# Editing a minibinder against PhoU

The target is the bacterial phosphate-specific transport system accessory protein PhoU.

Target sequence: MQRHFHEELAALKHELVRMAALAETMIGDAITVLVRRDAAPLTAIAGMEEQVNAMQREIDETCLRLIALHQPTASDLRFIIGAIKTNGELERLADQAVNISHKAERLLEELPLTTFVLIPRMSSIASSMVKDALHAYVNLDTAQARRVILSDEQLNELKATVTNEMTALMRKEPATITRALDIILVTRNIERIGDHAKNIAENAVFVAEGRDIRHTHEL

Starting binder: MSPVEIVAMILQLIAAITLQIIQLADEISKASKDDDDDDDDDDESEELEEELDQEIEPLMKILRPLVSIYEALKALEAASGDDDDDDDDSQ

Modelled complex:
Amino acid sequence: MQRHFHEELAALKHELVRMAALAETMIGDAITVLVRRDAAPLTAIAGMEEQVNAMQREIDETCLRLIALHQPTASDLRFIIGAIKTNGELERLADQAVNISHKAERLLEELPLTTFVLIPRMSSIASSMVKDALHAYVNLDTAQARRVILSDEQLNELKATVTNEMTALMRKEPATITRALDIILVTRNIERIGDHAKNIAENAVFVAEGRDIRHTHEL
Amino acid sequence: MSPVEIVAMILQLIAAITLQIIQLADEISKASKDDDDDDDDDDESEELEEELDQEIEPLMKILRPLVSIYEALKALEAASGDDDDDDDDSQ
Repeated sequence: MQRHFHEELAALKHELVRMAALAETMIGDAITVLVRRDAAPLTAIAGMEEQVNAMQREIDETCLRLIALHQPTASDLRFIIGAIKTNGELERLADQAVNISHKAERLLEELPLTTFVLIPRMSSIASSMVKDALHAYVNLDTAQARRVILSDEQLNELKATVTNEMTALMRKEPATITRALDIILVTRNIERIGDHAKNIAENAVFVAEGRDIRHTHEL
Repeated sequence: MSPVEIVAMILQLIAAITLQIIQLADEISKASKDDDDDDDDDDESEELEEELDQEIEPLMKILRPLVSIYEALKALEAASGDDDDDDDDSQ
């Protein structure tokens, strides 16, 4: 009976949402270390990284089991294959948060730079993109997915602005170079989080439109 | 070699390494954003990004002590230069 398969598919969606929420928490905690210069979240981030890695393996195994045991139809098969790809994107998001936390930890060992006003804004945008991309994926909401894809430009503009400000700071005060580079590299990590969220949104469009493409002119 | 020449050489090295790090970071950004071919190269593009990140980390490890040395030499230069010995003479 197909009812057990659809219940397992709903459970898979729930696990993906849980993994995304964990990655979002890691992003927020890493930025807290940086902005508040507070080392307390670092241990929690490392623990959450291990949870994300364990969830990635469990989700992949579930996807393969669902394909092998149920031989799903083309649309459900596309969703499960897309879930494997989305799962990988979520793990890569978490890696970016870990990378931010390492740069933030390095910065705790040096004198503070003045302000990172745009970093919290970039983080907020990237976190919203992750949340919205995953929601679009599990619901196959292509309109929301396309909005996420378009949001990437805002992150790119903010990254360029921070890079220009930090480069100007480096020229004015060479003693700040390593700290300013770490800030530039943090913006790169945040922008890559946005890229991974964009990929998840693109997966949602592919899964939804691949089903439609088989019989339409909407190529 | 004079202290001024040493400071200048260290600053030149700092600038070269900083430029290389910025260029590597820009290459990662461009690789991840071009998706005209949206599919099979995701894993290869990601492996390239990881390789570029791994190249940045050793450069940062070299750069940090160079900046510390530069700061220390600038502080010594300021201490010596501030005395200037304009009115006194420390022989």

Every structure and outcome here is a model's prediction, with no experiment behind it.

## Step 1: S29→A and R64→A

The binder's S29, in helix 1, hydrogen-bonds to the target's K159. R64, in helix 2, forms salt bridges with target E110 and D182 and rests against T178 and the like-charged R106.

The pair scores below the starting design, which remains the incumbent. No reliable pose emerges. Removing polar links from both helices at once may be too much.

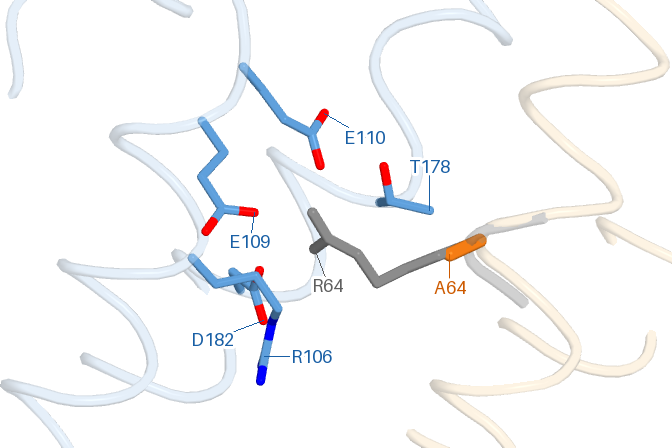
R64→A near target R106, E110, T178 and D182, with the old side chain gray, the new one orange and target residues blue. Dashes in these pictures mark polar contacts in a single prediction; the description keeps to bonds found in a majority of the models.

## Step 2: S29→V and E49→S

S29 again gives up its bond to target K159, while E49, in helix 2, only grazes target R192.

Predicted binding is about the same, so the incumbent stays. In a shifted pose, V29 packs against target R188 and S49 hydrogen-bonds to K103. Hydrophobic contacts are both gained and lost elsewhere, perhaps canceling out.

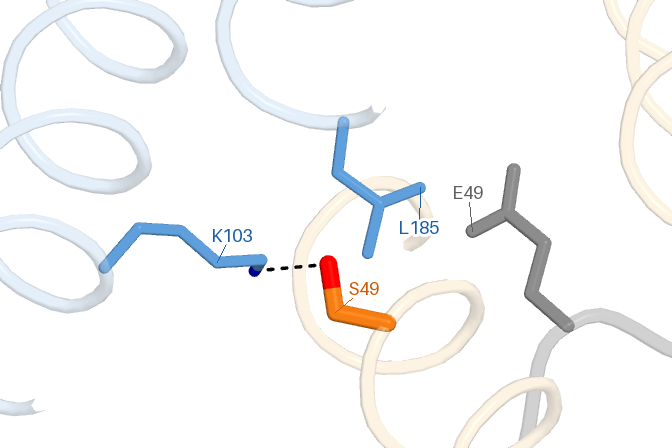
E49→S near target K103 and L185, with the old binder overlaid on the new pose.

## Step 3: I22→F and K33→A

In helix 1, I22 packs against the target's M170 and L181. K33 forms salt bridges with target D152, E191 and D195 and a hydrogen bond with N156.

These changes are expected to reduce affinity and are dropped. The model cannot place the binder confidently, leaving open whether the bulky ring or the lost charge matters more.

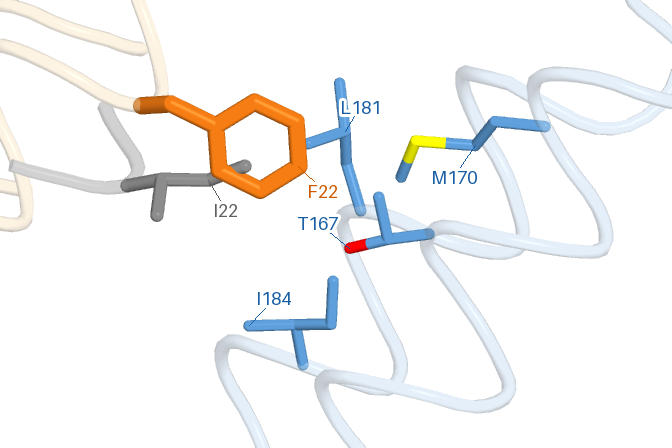
I22→F near target T167, M170, L181 and I184.

## Step 4: I28→L and E49→Q

I28, in helix 1, leans on target R188, and E49 sits at the edge of R192.

The swap is predicted to be harmless, but is not adopted. L28 keeps the R188 contact and Q49 settles against R192. Both resemble the residues they replace, which may explain the small effect.

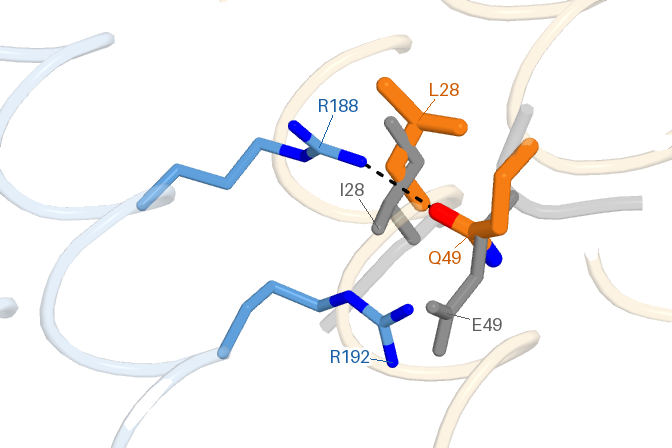
I28→L and E49→Q beside target R188 and R192.

## Step 5: E49→L and E57→D

Both positions are in helix 2. E49 brushes target R192, and E57 has no stable contact with the target.

This design scores above the incumbent and replaces it. Neither new side chain touches the target consistently. Elsewhere, binder D37 meets target H215, and M60 gains a contact with T178 as V67 loses one. These small rearrangements do not clearly explain the gain.

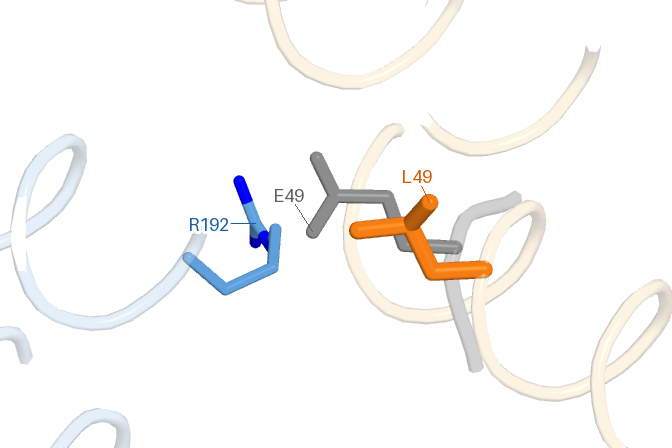
E49→L near target R192.

## Step 6: A25→F and I28→E

In the incumbent's helix 1, A25 lightly touches target L185 and R188, while I28 now has no lasting partner.

Predicted binding is much stronger, and both changes are carried forward. F25 only grazes R188 and E28 has no steady contact, but the pose shifts. Binder Q12 now hydrogen-bonds to the backbone of target M170 and R171, and A15 packs against I177, while T18, I21 and I22 lose some packing. The benefit probably comes from reseating the helix, though neither change can be credited alone.

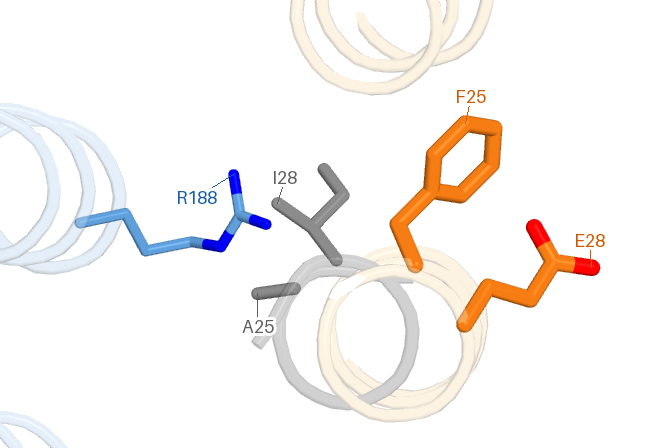
A25→F and I28→E near target R188, with the old binder overlaid on the new pose.

## Step 7: L19→A and D53→S

L19, in helix 1, covers the target's M170 and L181. D53, in helix 2, barely reaches target K103.

The result scores far below the incumbent and is discarded. The pose moves, putting A19 against target T167, M170 and R171, and S53 against L181. Binder Q12 loses its bond to M170, and T18 and I22 lose packing. Leucine's bulk may be needed to hold helix 1 in place.

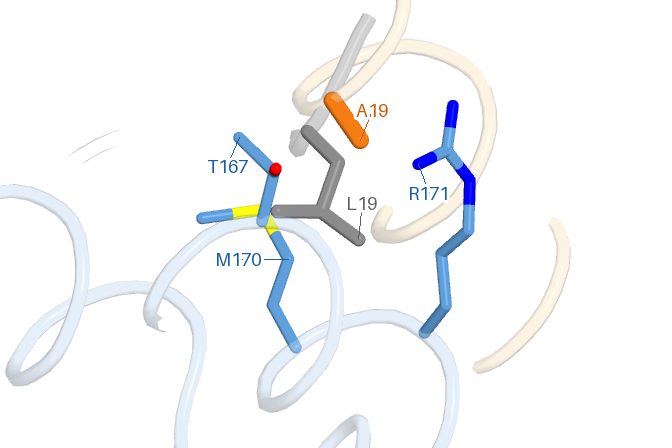
L19→A near target T167, M170 and R171, with the old binder overlaid on the new pose.

## Step 8: T18→Y and L63→N

T18, in helix 1, packs against target L181, and L63, in helix 2, against I177.

Together the changes are predicted to be very harmful, so the incumbent stands. Y18 still meets L181, but N63 only skims I177, T178 and L181, and binder Q12 loses its bond to M170. A polar amide probably suits this greasy patch poorly, and tyrosine may be too large.

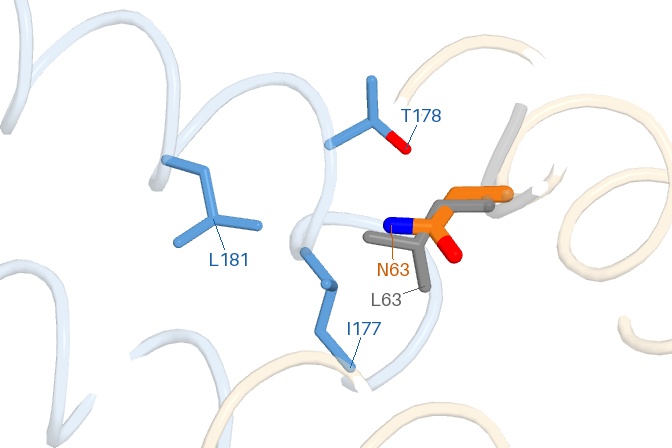
L63→N near target I177, T178 and L181.

## Step 9: S29→D and D42→K

S29 now just touches target R192. D42, in helix 2, hydrogen-bonds to target N199 but lies near the like-charged E89.

Affinity is expected to stay about level, and the incumbent is kept. D29 forms a salt bridge with R192, and K42 forms one with E89 while packing against N199. The new pairs may add little because water competes for charged groups.

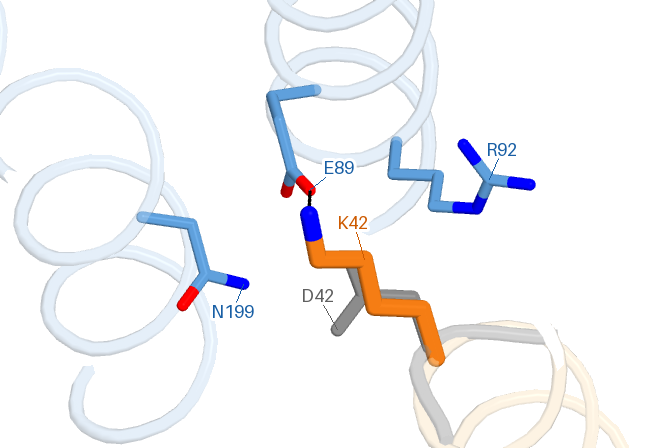
D42→K near target E89, R92 and N199.

## Step 10: T18→N and L52→Q

T18 rests on the target's L181, and L52, in helix 2, lies against R188.

Predicted binding is far weaker, and neither change survives. Both amides make only glancing contacts. The pose shifts, bringing binder I21 and F25 onto the target but breaking both Q12 hydrogen bonds and the A15 contact. Position 18 may need threonine's compact, partly nonpolar shape, although both substitutions there came with a second change.

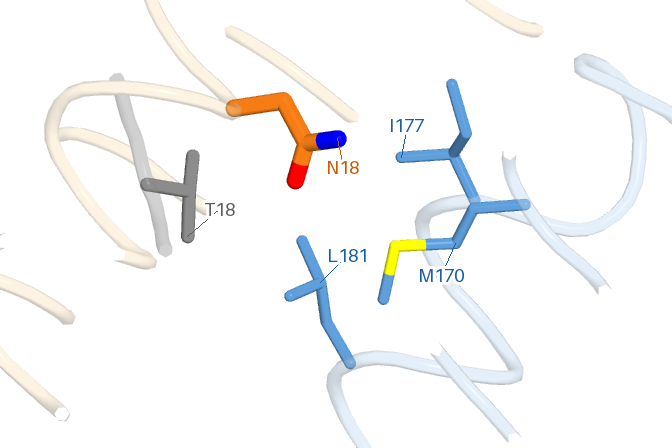
T18→N near target M170, I177 and L181.

## Step 11: K33→N and R64→S

K33 now pairs with target D195, sits near the like-charged R192 and makes a backbone hydrogen bond to H215. R64 packs against target T178, close to R106.

The design scores level with the incumbent and is set aside. N33 has no steady contact, and S64 hardly reaches T178. In this pose, each lost attraction may be offset by relief from a nearby positive charge.

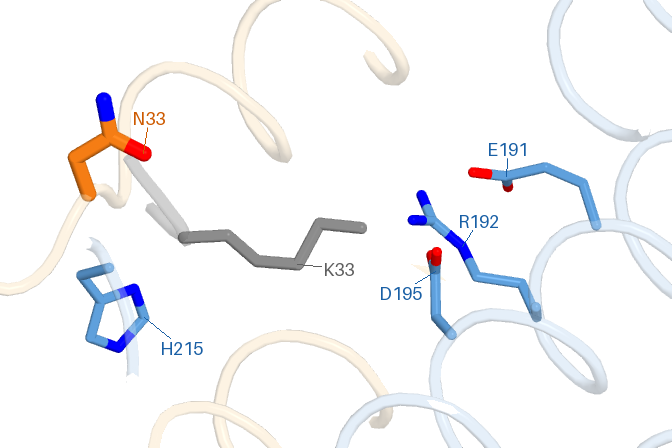
K33→N near target E191, R192, D195 and H215.

## Step 12: D26→R and D39→E

D26, in helix 1, forms salt bridges with the target's K159 and R188. D39, in the loop between the helices, pairs with target R214.

The changes are predicted to be harmful and are rejected. R26 puts a positive charge beside K159, and E39 loses R214, only grazing K85. Reversing a charge that served two basic residues is the likelier cause.

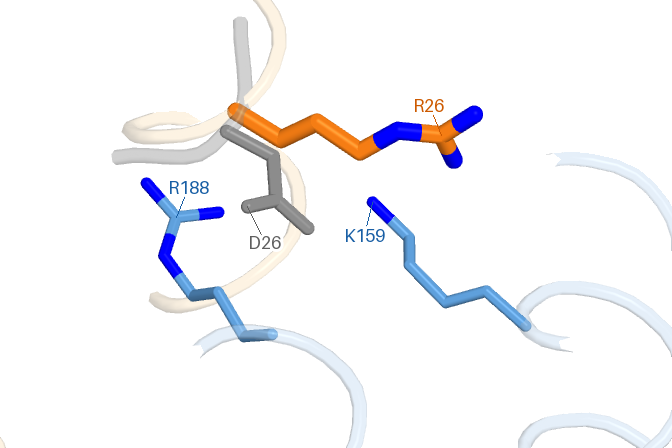
D26→R near target K159 and R188.

## Step 13: D42→F and L49→V

D42 bonds to target N199 near E89, while L49 packs against R192 in the current pose.

Predicted binding hardly moves, leaving the incumbent in place. F42 lies against target R92, and V49 keeps the R192 contact. Arginine's long side chain offers a surface for nonpolar packing, which may be why both fit.

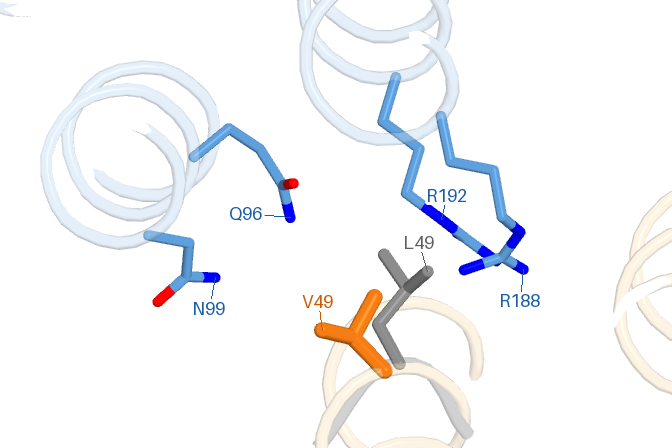
L49→V near target Q96, N99, R188 and R192.

## Step 14: L49→T and Y70→K

L49 leans on target R192. Farther along helix 2, Y70 covers the target's P174 and A175.

This pair is expected to reduce affinity and is not kept. T49 hydrogen-bonds to R192 and binder D38 gains a salt bridge with R214, but K70 touches only P174. Lysine may be a poor substitute for a broad ring on this nonpolar surface, though the threonine could contribute too.

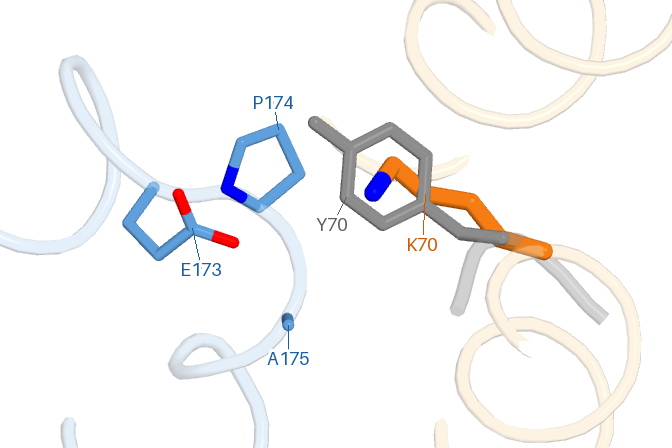
Y70→K near target E173, P174 and A175.

## Step 15: Q12→V and D26→T

Q12, in helix 1, hydrogen-bonds to the backbone of target M170 and R171. D26 bridges target K159 and R188.

The variant scores below the incumbent, which stays. V12 has no side-chain hydrogen-bonding group and merely brushes P174 and I177. T26 hydrogen-bonds to R188 but lacks a charge. Either loss could plausibly loosen helix 1.

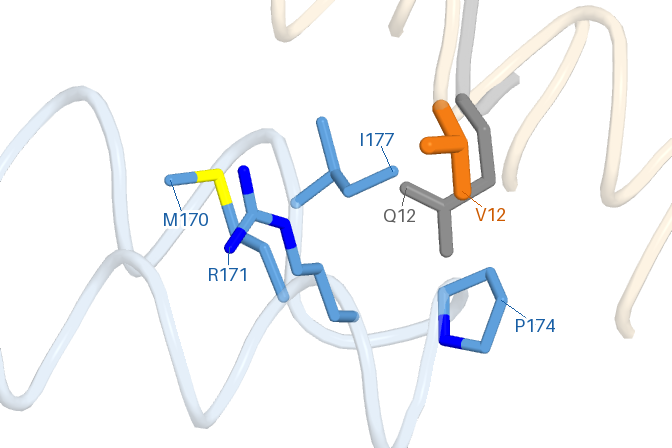
Q12→V near target M170, R171, P174 and I177.

## Step 16: R64→K and K74→R

R64 rests on target T178 near R106, and K74, in helix 2, forms a salt bridge with target E173.

The exchange is predicted to be harmless, with no gain to carry forward. K64 finds a salt bridge with target E109, and R74 keeps E173. Preserving the charge appears sufficient at position 74.

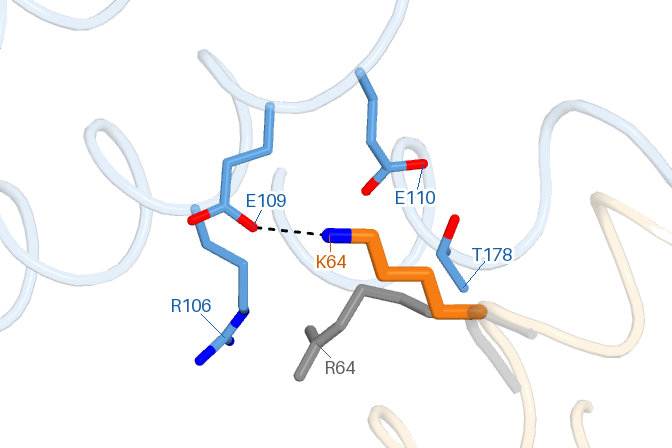
R64→K near target R106, E109, E110 and T178.

## Step 17: L52→A and M60→S

In helix 2, L52 packs against target R188, and M60 against T178 and L181.

Predicted binding is weaker, so both original residues stay. A52 scarcely reaches R188, and S60 has no stable contact. A new salt bridge between binder D53 and R188 apparently cannot make up for the missing nonpolar bulk.

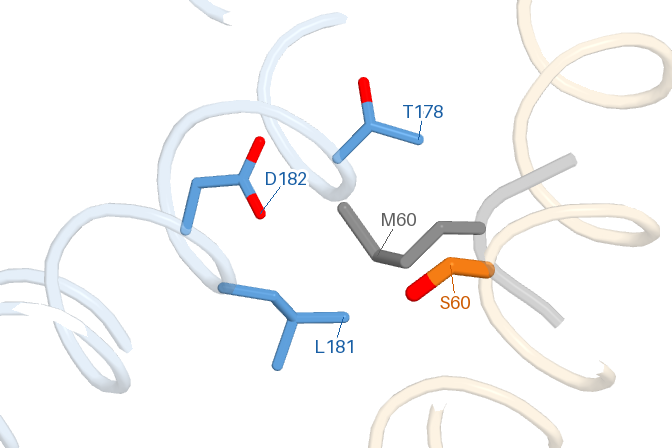
M60→S near target T178, L181 and D182.

## Step 18: S29→F and D39→L

S29 grazes target R192, and the loop's D39 pairs with target R214.

The design scores about even with the incumbent and does not replace it. F29 packs against R192, while L39 loses the salt bridge and only skims K85. That bridge may be dispensable, or the new packing may compensate.

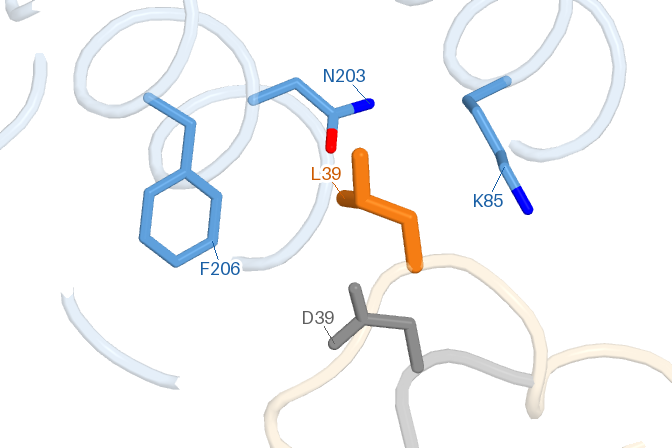
D39→L near target K85, N203 and F206, with the old binder overlaid on the new pose.

## The final design

The best design comes from step 6 and carries A25→F, I28→E, E49→L and E57→D. It scores far above the start, with a confidently predicted interface.

Final binder: MSPVEIVAMILQLIAAITLQIIQLFDEESKASKDDDDDDDDDDESEELLEELDQEIDPLMKILRPLVSIYEALKALEAASGDDDDDDDDSQ

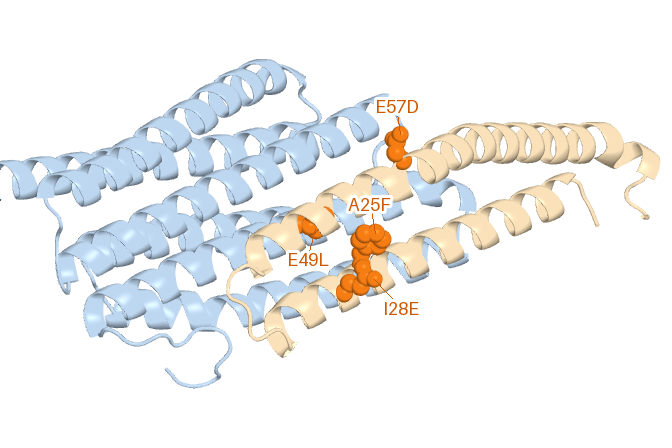
The final complex, with the target pale blue, the binder pale orange and the changed side chains as orange spheres.

## What PhoU wants from a binder

The predictions favor nonpolar coverage of the target's M170, P174, A175, I177, L181 and L185. Binder A15, T18, L19 and I22 supply it from helix 1, and I56, M60, L63, V67 and Y70 from helix 2. L52 and L49 lie against target R188 and R192.

Two polar anchors also look valuable: glutamine at binder position 12 for the target backbone at M170 and R171, and aspartate at 26 for K159 and R188. F25 with E28 favors the pose that forms them. Positions 29, 33, 42 and 64 appear tolerant in that pose, and extra salt bridges there bring no clear predicted gain.

Because the changes came in pairs, single-position lessons remain inferences. The models argue against shrinking L19, L52 or M60, replacing T18 with tyrosine or asparagine, putting polar side chains at 52, 60 or 63, swapping Y70 for lysine, and removing the negative charge at 26.